Client: The target is a DUF1905 domain-containing protein from Paenibacillaceae: MKIYRYKAEILKHDSMDAAYVTFPYSVEEEFSTKGQVKVKAIFDNTVEYRGSLANMGIGYHCLGITKKIRELIGKQPGDEISVEIQADNEPRIVDIPSDLEIQLQSHELTEVFSRLSYTKRKEYVEAVTSAKKPETRNNRITKVINDLK

My starting antibody Fv, numbered sequentially along each chain, is: VH: DVQLQESGPSLVKPSQTLSLTCSVTGDSINLKAWSWIRKFPGNRLEYMGYVFLGGYTNYNPSLKSRISITRDTSKNQYYLDLNSVTTEDTATYYCANGAFDYWGQGTLVTVSA VL: DIVLTQSPATLSVTPGNSVSLSCRASQSVGQLLHWYQQKSHESPRLLIKFAKTRESGIPSRFSGSGSGTDFTLSINSVETEDFGMYFCQQQLSKPFTFGGGTKLEIK

In silico complex, binder last:
């Protein structure tokens, strides 16, 4: 329900290729927990992201920004971005297209696929569903099967 | 209960390296960030940097060419090395956890010829 | 770097009176602004985190307010044990920075 809007610098640790933005409010006060909070974010009013606010022992919570998301935003550590964050109360369900599901079942990989993170399951499904040609789609399904073997 | 204690020399000569140890009890240093802060004569506080999970660091840019913060998880200690000190590095040095709710007692380090 | 400007530099007060200490940030820090007390010969002590949340064990006479660039630490009915230095700190942008401090002293 509550939406947090602010500007933040994209930060990283000196020796690590991992980026984040700081959440400038108390997670304990805002969400009644000291732990992780699943959130939906919008960067620069255009790039959507589902992640978690995490506290790694630094006294505040951060939202990690993957390399893929930084590439979509077109920004790097040191740059300022507009951040919109809200709690993510939606179930993290990924609808599996029937052709991919049939292949997972036939290779006995349905349980393996179901144990993948939401992010990884979504990436596989989107790689399959974004294909415009049938042979490209089948090749991407084959790649999913081979990655999980 | 978490406790932090600084140790090291109280006097260092100019151009030498200032080396301090923070010993931590009551918590493991492995999964958290651990900081060094100093207080100059005149009550000015300066954040120096931290060491973090995996040994990654974050340094104040003004110190980046001279500072090293390292850790030894088997001893539950972390360390400050500040190279090429001058009299302007005379300060009380504190270790603190990443949330700054636990601080060491502080150790005065004087840089003098 | 984000500069935190505290005012006044020194505040003289008779015990029992109330005071307010100001911290201004050179750019917005949201609520990621903390307040510390440091008495003579002691380490800094966290009083208020995230602009307004009292740390466990801090007396209710201490309160914090503000967001963005303007922050206030209020001490209602100052007690003799409250005299010392007060610092604000931001953690939104690196390097983390402290204000110059306000000395609270007996009038």
């Amino acid at each position: 329900m509550k939406i947090y809007r602010y500007k933040a610098e994209i930060l990283k640790h000196d020796s690590m290729d991992a980026a984040y933005v700081t959440f400038p409010y108390s997670v304990e006060e805002e969400f009644s927990t000291k732990g992780q909070v699943k959130v939906k974010a919008i960067f620069d009013n255009t790039v959507e992201y589902r992640g978690s606010l995490a506290n790694m022992g630094i006294g505040y919570h951060c939202l990690g920004i993957t390399k893929k998301i930084r590439e979509l935003i077109g920004k790097q550590p040191g740059d300022e971005i507009s951040v919109e964050i809200q709690a993510d109360n939606e179930p993290r369900i990924v609808d599996i297209p029937s052709d991919l599901e049939i292949q997972l079942q036939s290779h006995e990989l349905t349980e393996v696929f179901s144990r993948l993170s939401y992010t990884k399951r979504k990436e596989y499904v989107e790689a399959v569903t974004s294909a415009k040609k049938p042979e490209t789609r089948n090749n991407r399904i084959t790649k999913v099967i081979n990655d999980l073997k | 209960d978490v406790q932090l204690q600084e140790s090291g020399p109280s006097l260092v000569k100019p151009s030498q390296t200032l080396s301090l140890t923070c010993s931590v009890t009551g918590d493991s240093i492995n999964l958290k960030a651990w900081s060094w802060i100093r207080k100059f004569p005149g009550n000015r506080l300066e954040y120096m940097g931290y060491v973090f999970l995996g040994g990654y660091t974050n340094y104040n840019p003004s110190l980046k060419s001279r500072i090293s913060i390292t850790r030894d998880t088997s001893k539950n200690q972390y360390y400050l090395d500040l190279n090429s000190v001058t009299t302007e590095d005379t300060a009380t040095y504190y270790c603190a956890n990443g949330a700054f709710d636990y601080w060491g007692q502080g150790t005065l380090v004087t840089v003098s010829a | 770097d984000i500069v935190l400007t505290q005012s006044p530099a020194t505040l003289s007060v008779t015990p029992g009176n109330s005071v307010s200490l100001s911290c201004r940030a050179s750019q917005s820090v949201g609520q990621l602004l903390h307040w510390y007390q440091q008495k003579s010969h002691e380490s800094p002590r966290l009083l208020i985190k995230f602009a307004k949340t009292r740390e466990s064990g801090i007396p209710s006479r201490f309160s914090g307010s503000g967001s963005g660039t303007d922050f206030t630490l209020s001490i209602n009915s100052v007690e003799t044990e409250d005299f010392g230095m007060y610092f604000c700190q931001q953690q939104l942008s690196k390097p983390f920075t402290f204000g110059g401090g306000t000395k609270l002293e007996i009038k």

Consultant: Every structure and binding effect I describe is computed, with none measured.

Client: VL L32 rests against the target's P24 and Y60 and makes a backbone hydrogen bond with P24. Estimate whether L to N at position 32 improves, impairs or maintains binding.

Consultant: It likely impairs it severely, so the starting design stays. No reliable bound structure emerges. A polar amide is probably a poor replacement for leucine against two largely nonpolar rings.

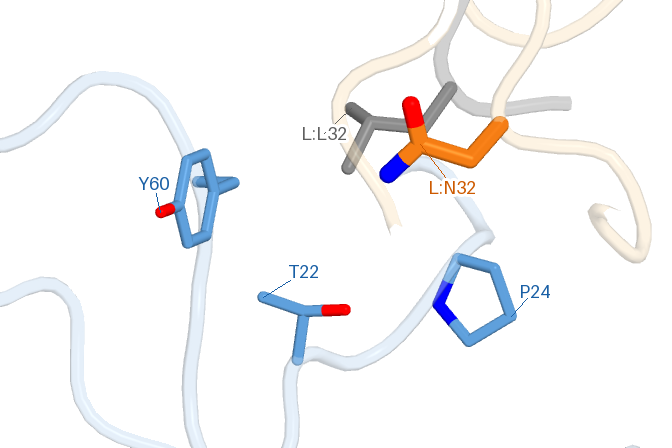
VL L to N at position 32 near the target's T22, P24 and Y60, with the old side chain gray, the new one orange and target residues blue. In every panel, a dashed line is a polar contact in that particular model; some don't hold up in repeat predictions, and the text doesn't count them.

Client: VL L92 touches the target's T22. Up, down or flat: binding after L to F at position 92?

Consultant: Sharply up in the predictions, making this the best design so far. F92 keeps T22 and also reaches the target's Y6, A8 and P24. The broad ring seems to cover a hydrophobic patch that leucine leaves unused.

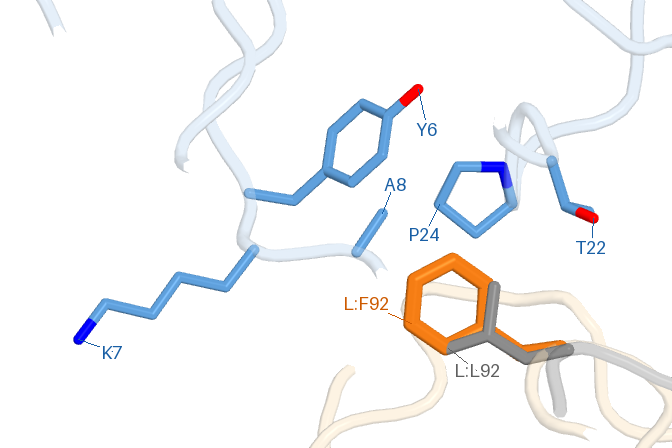
VL L to F at position 92, with the target's Y6, K7, A8, T22 and P24.

Client: VL F96 lies against the target's Y60. Would ordering F to M at position 96 give me a better binder than I have now?

Consultant: No, a predicted equivalent, so F96 stays. Methionine still meets Y60, and VL K94 gains a hydrogen bond to that tyrosine. An aromatic ring appears optional here.

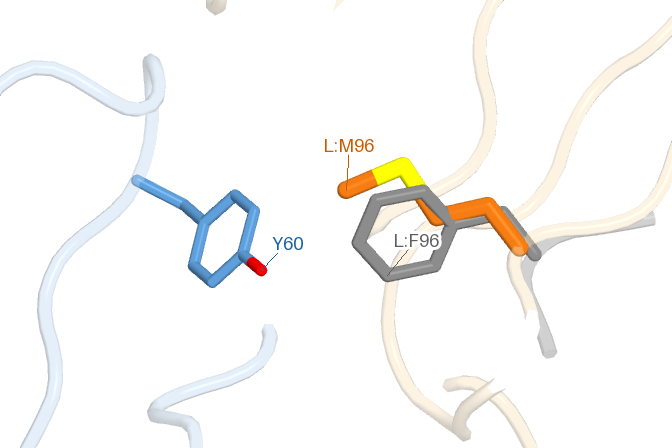
VL F to M at position 96, with the target's Y60.

Client: VH Y56 contacts the target's S15 and M16, while VL F50 contacts its Y25, S26 and Y60. Could Y to I at VH position 56, plus F to G at VL position 50, weaken the interaction?

Consultant: Yes, it likely weakens it greatly, and both swaps are dropped. The complex cannot be modelled with confidence. Glycine removes a ring serving three target residues, a plausible cause, but the VH swap may contribute.

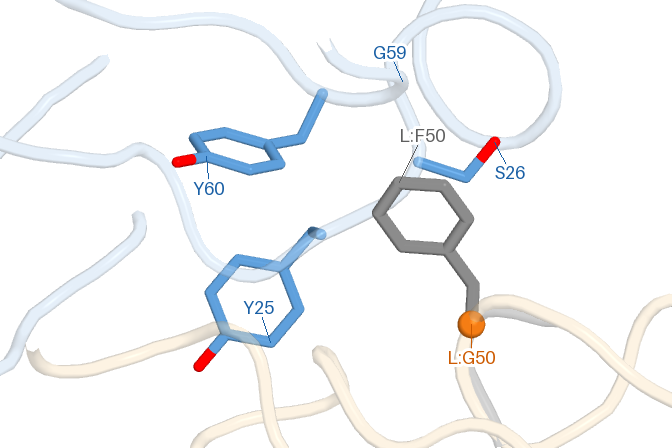
VL F to G at position 50, laid onto the earlier design's pose, with the target's Y25, S26, G59 and Y60.

Client: In VL, V29 grazes the target's P24, and F96 meets its Y60. True or false: V to A at position 29 with F to I at position 96 would outperform the best design so far.

Consultant: False, it is predicted to underperform, so neither is kept. A29 still grazes P24, I96 has no lasting target contact, and VL K94 loses its hydrogen bond to the target's Y20. Valine may support its loop better than alanine, though either swap could be responsible.

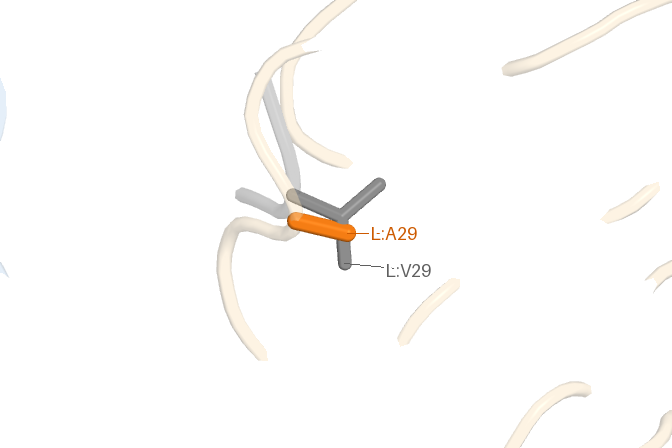
VL V to A at position 29, with no target residue close enough to draw.

Client: VL G30 only brushes the target's P24 and Y25. Would G to S at position 30 disrupt binding?

Consultant: Yes, predicted binding is badly disrupted, and G30 stays. Serine contacts P24 and hydrogen-bonds to Y25, and VL F50 also reaches P24. However, VL Q31 loses its backbone bond to P24, and VL F92 loses the target's T22. The hydroxyl may secure its own bond by shifting more valuable contacts.

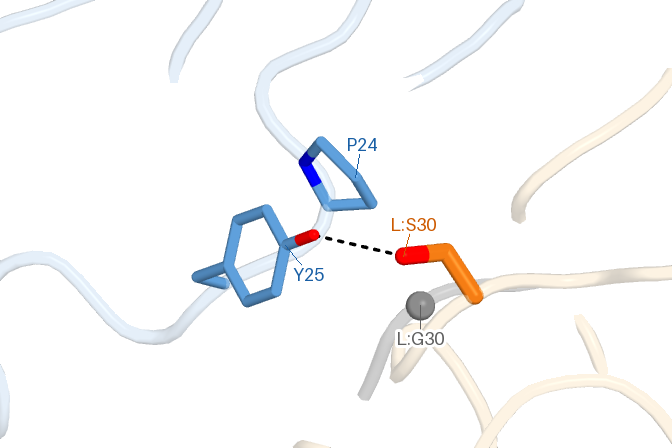
VL G to S at position 30, with the target's P24 and Y25.

Client: VH K32 skims the target's G57, and VL L32 meets its P24 and Y60, with a backbone bond to P24. What is your estimate for K to L at VH position 32 plus L to I at VL position 32?

Consultant: The pair likely impairs binding severely and is discarded. No dependable pose is found. With asparagine also faring poorly, VL position 32 may need leucine's particular shape, although the VH swap clouds that inference.

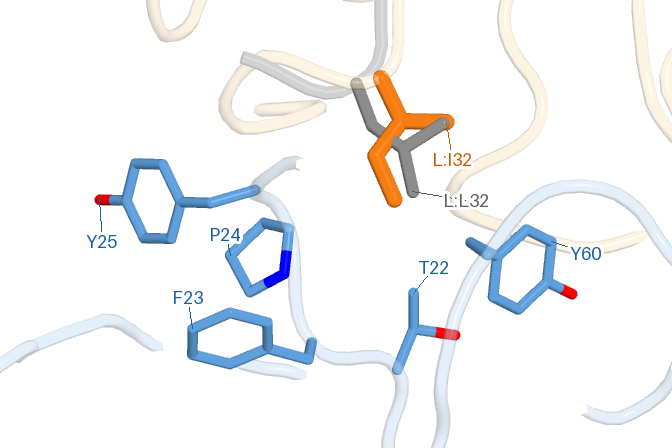
VL L to I at position 32, with the target's T22, F23, P24, Y25 and Y60.

Client: VH F52 sits against the target's H13 and M56. Is binding up, down or flat after F to L at position 52?

Consultant: Up, as modelled, so L52 joins F92 in the best design so far. Leucine holds H13 but lets go of M56. The contacts don't explain the gain; perhaps a smaller side chain fits more comfortably.

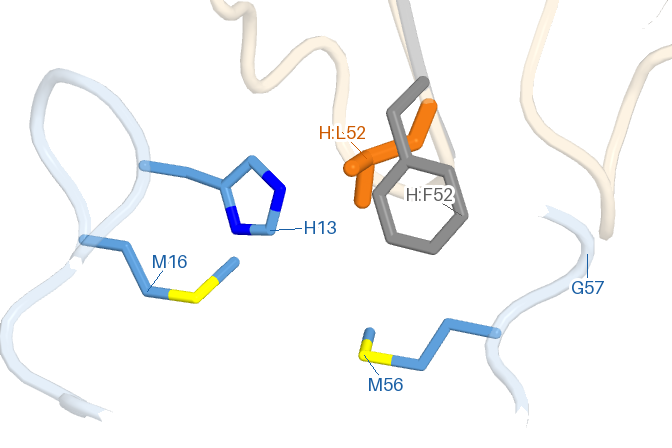
VH F to L at position 52, with the target's H13, M16, M56 and G57.

Client: In VH, Y50 touches the target's H13 and I58 and hydrogen-bonds to H13, while Y56 covers its S15 and M16. Would ordering Y to H at position 50 with Y to P at position 56 get me a better binder?

Consultant: No, an equivalent one is expected, so both tyrosines stay. H50 merely brushes I58, and P56 keeps only M16. Meanwhile, VH A33 gains contact with the target's G57, the VH T57 backbone hydrogen-bonds to S15, and VH N58 bonds to H13. These gains may offset the losses.

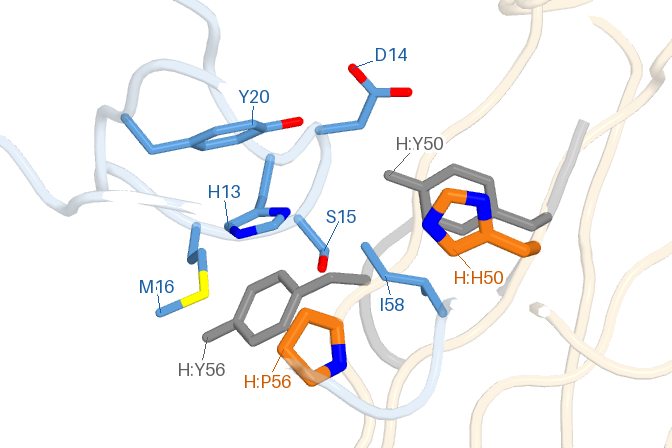
VH Y to P at position 56 and Y to H at position 50, with the target's H13, D14, S15, M16, Y20 and I58.

Client: VL Q91 leans on the target's Y60. Could Q to L at position 91 weaken the interaction?

Consultant: Yes, it likely does, so Q91 remains. Leucine still meets Y60, but VH L52 loses the target's H13. Glutamine may help set how the two chains sit on the target.

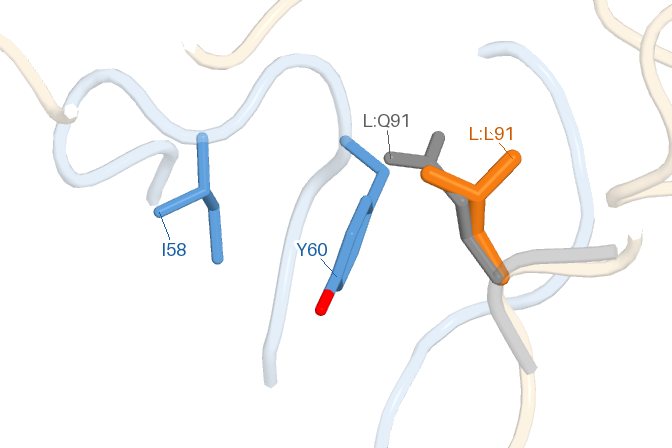
VL Q to L at position 91, with the target's I58 and Y60.

Client: VH F100 has no persistent target contact, and VL G30 brushes the target's P24 and Y25. True or false: F to Y at VH position 100 with G to V at VL position 30 would outperform the best design so far.

Consultant: True, it is predicted to, and both swaps carry forward. Y100 still lacks steady contact, while V30 settles against P24 and Y25. VH L52 reaches the target's M56, VL F50 gains P24, and VL T53 trades its hydrogen bond with the target's E29 for simple packing. Nonpolar valine may suit these rings better than serine, but the credit cannot be separated from Y100.

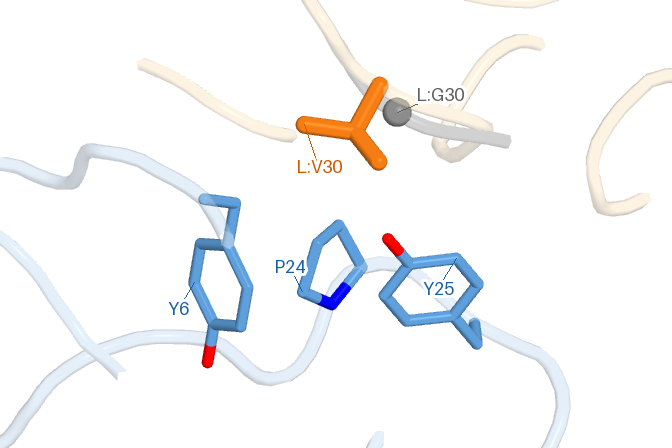
VL G to V at position 30, with the target's Y6, P24 and Y25.

Client: VH L52 now touches the target's H13 and M56. Would L to I at position 52 disrupt binding?

Consultant: No, predicted binding looks undisturbed, and L52 stays. Isoleucine keeps H13 but not M56, and VH A33 loses a backbone hydrogen bond with the target's G57. Either medium-sized aliphatic side chain seems adequate.

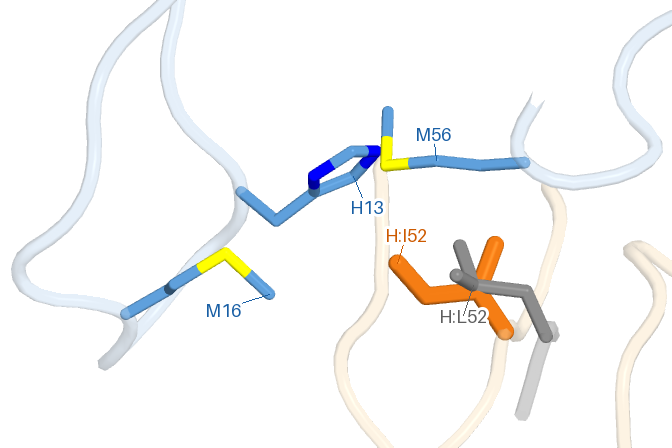
VH L to I at position 52, with the target's H13, M16 and M56.

Client: In VL, V29 grazes the target's P24, and T53 rests on its E29. Estimate the effect of V to R at position 29 with T to S at position 53.

Consultant: It likely impairs binding greatly, so neither is adopted. No trustworthy bound arrangement appears. Long, charged arginine may distort a loop that valine supports, though losing threonine's methyl group could also matter.

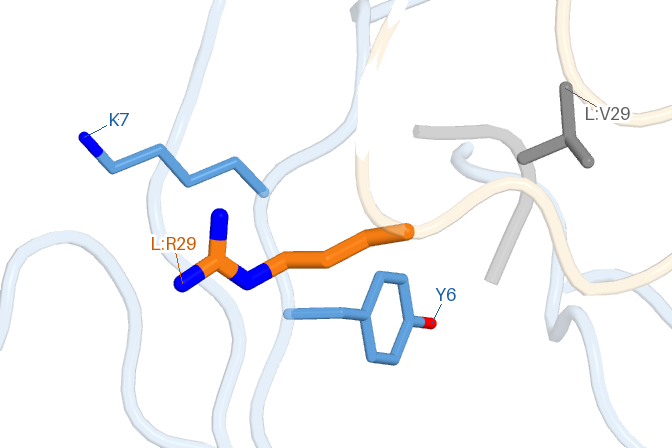
VL V to R at position 29, laid onto the earlier design's pose, with the target's Y6 and K7.

Client: Back to VL F96, against the target's Y60. Up, down or flat after F to Q at position 96?

Consultant: Flat in the predictions, so F96 stays. Glutamine makes no steady target contact. VH T57 gains a hydrogen bond to the target's D14, while VH A33 loses its backbone bond with G57. The contact between F96 and Y60 seems dispensable, hinting that V to A at VL position 29 matters in the earlier pair.

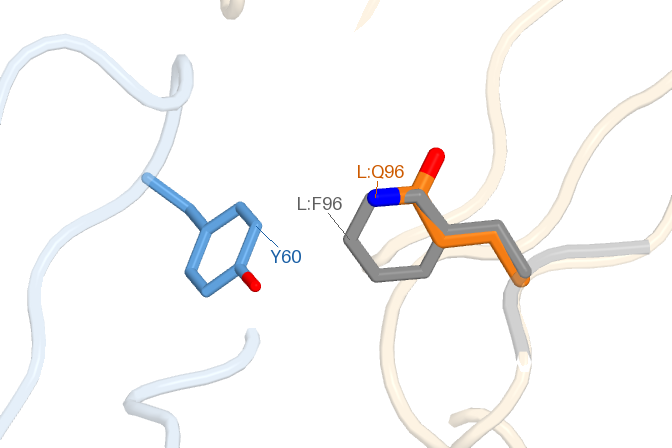
VL F to Q at position 96, with the target's Y60.

Client: Which design comes out best overall?

Consultant: The one with VH L52 and Y100 and VL V30 and F92. It is predicted to bind far better than the start, with a confidently modelled interface: VH: DVQLQESGPSLVKPSQTLSLTCSVTGDSINLKAWSWIRKFPGNRLEYMGYVLLGGYTNYNPSLKSRISITRDTSKNQYYLDLNSVTTEDTATYYCANGAYDYWGQGTLVTVSA VL: DIVLTQSPATLSVTPGNSVSLSCRASQSVVQLLHWYQQKSHESPRLLIKFAKTRESGIPSRFSGSGSGTDFTLSINSVETEDFGMYFCQQQFSKPFTFGGGTKLEIK

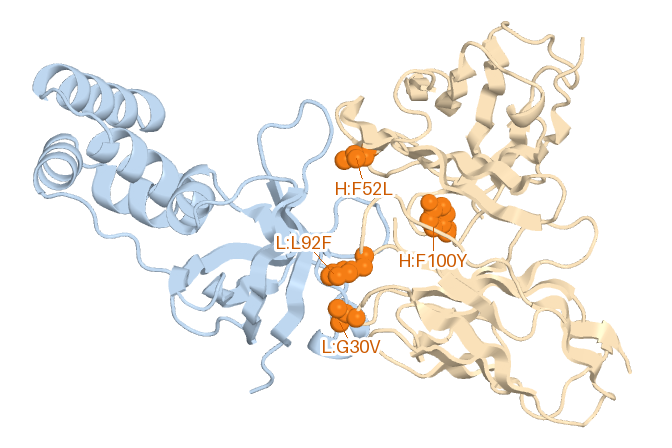
The final complex, with the target pale blue, the binder pale orange and side chains that differ from the start as orange spheres.

Client: What does this target want from a binder?

Consultant: The predictions favor hydrophobic cover around the target's P24, Y25 and Y60. In VL, that means an aromatic ring at 92, the clearest single gain, leucine at 32, and probably phenylalanine at 50 and valine at 30. They also favor keeping VL Q31's backbone bond to P24, VL Q91 against Y60, and VL K94's hydrogen bond to Y20.

In VH, a medium aliphatic residue at 52 suits the target's H13. Y50 and Y56 also cover that loop, though they can be replaced together at little predicted cost. The target's D14 takes a backbone bond from VH T57 and a salt bridge from VH K64. VL position 96 tolerates methionine or glutamine.

In VL, the predictions argue against asparagine at 32, serine at 30 and leucine at 91. Less certainly, since these swaps come in pairs, they discourage glycine at 50, isoleucine at 32, and alanine or arginine at 29.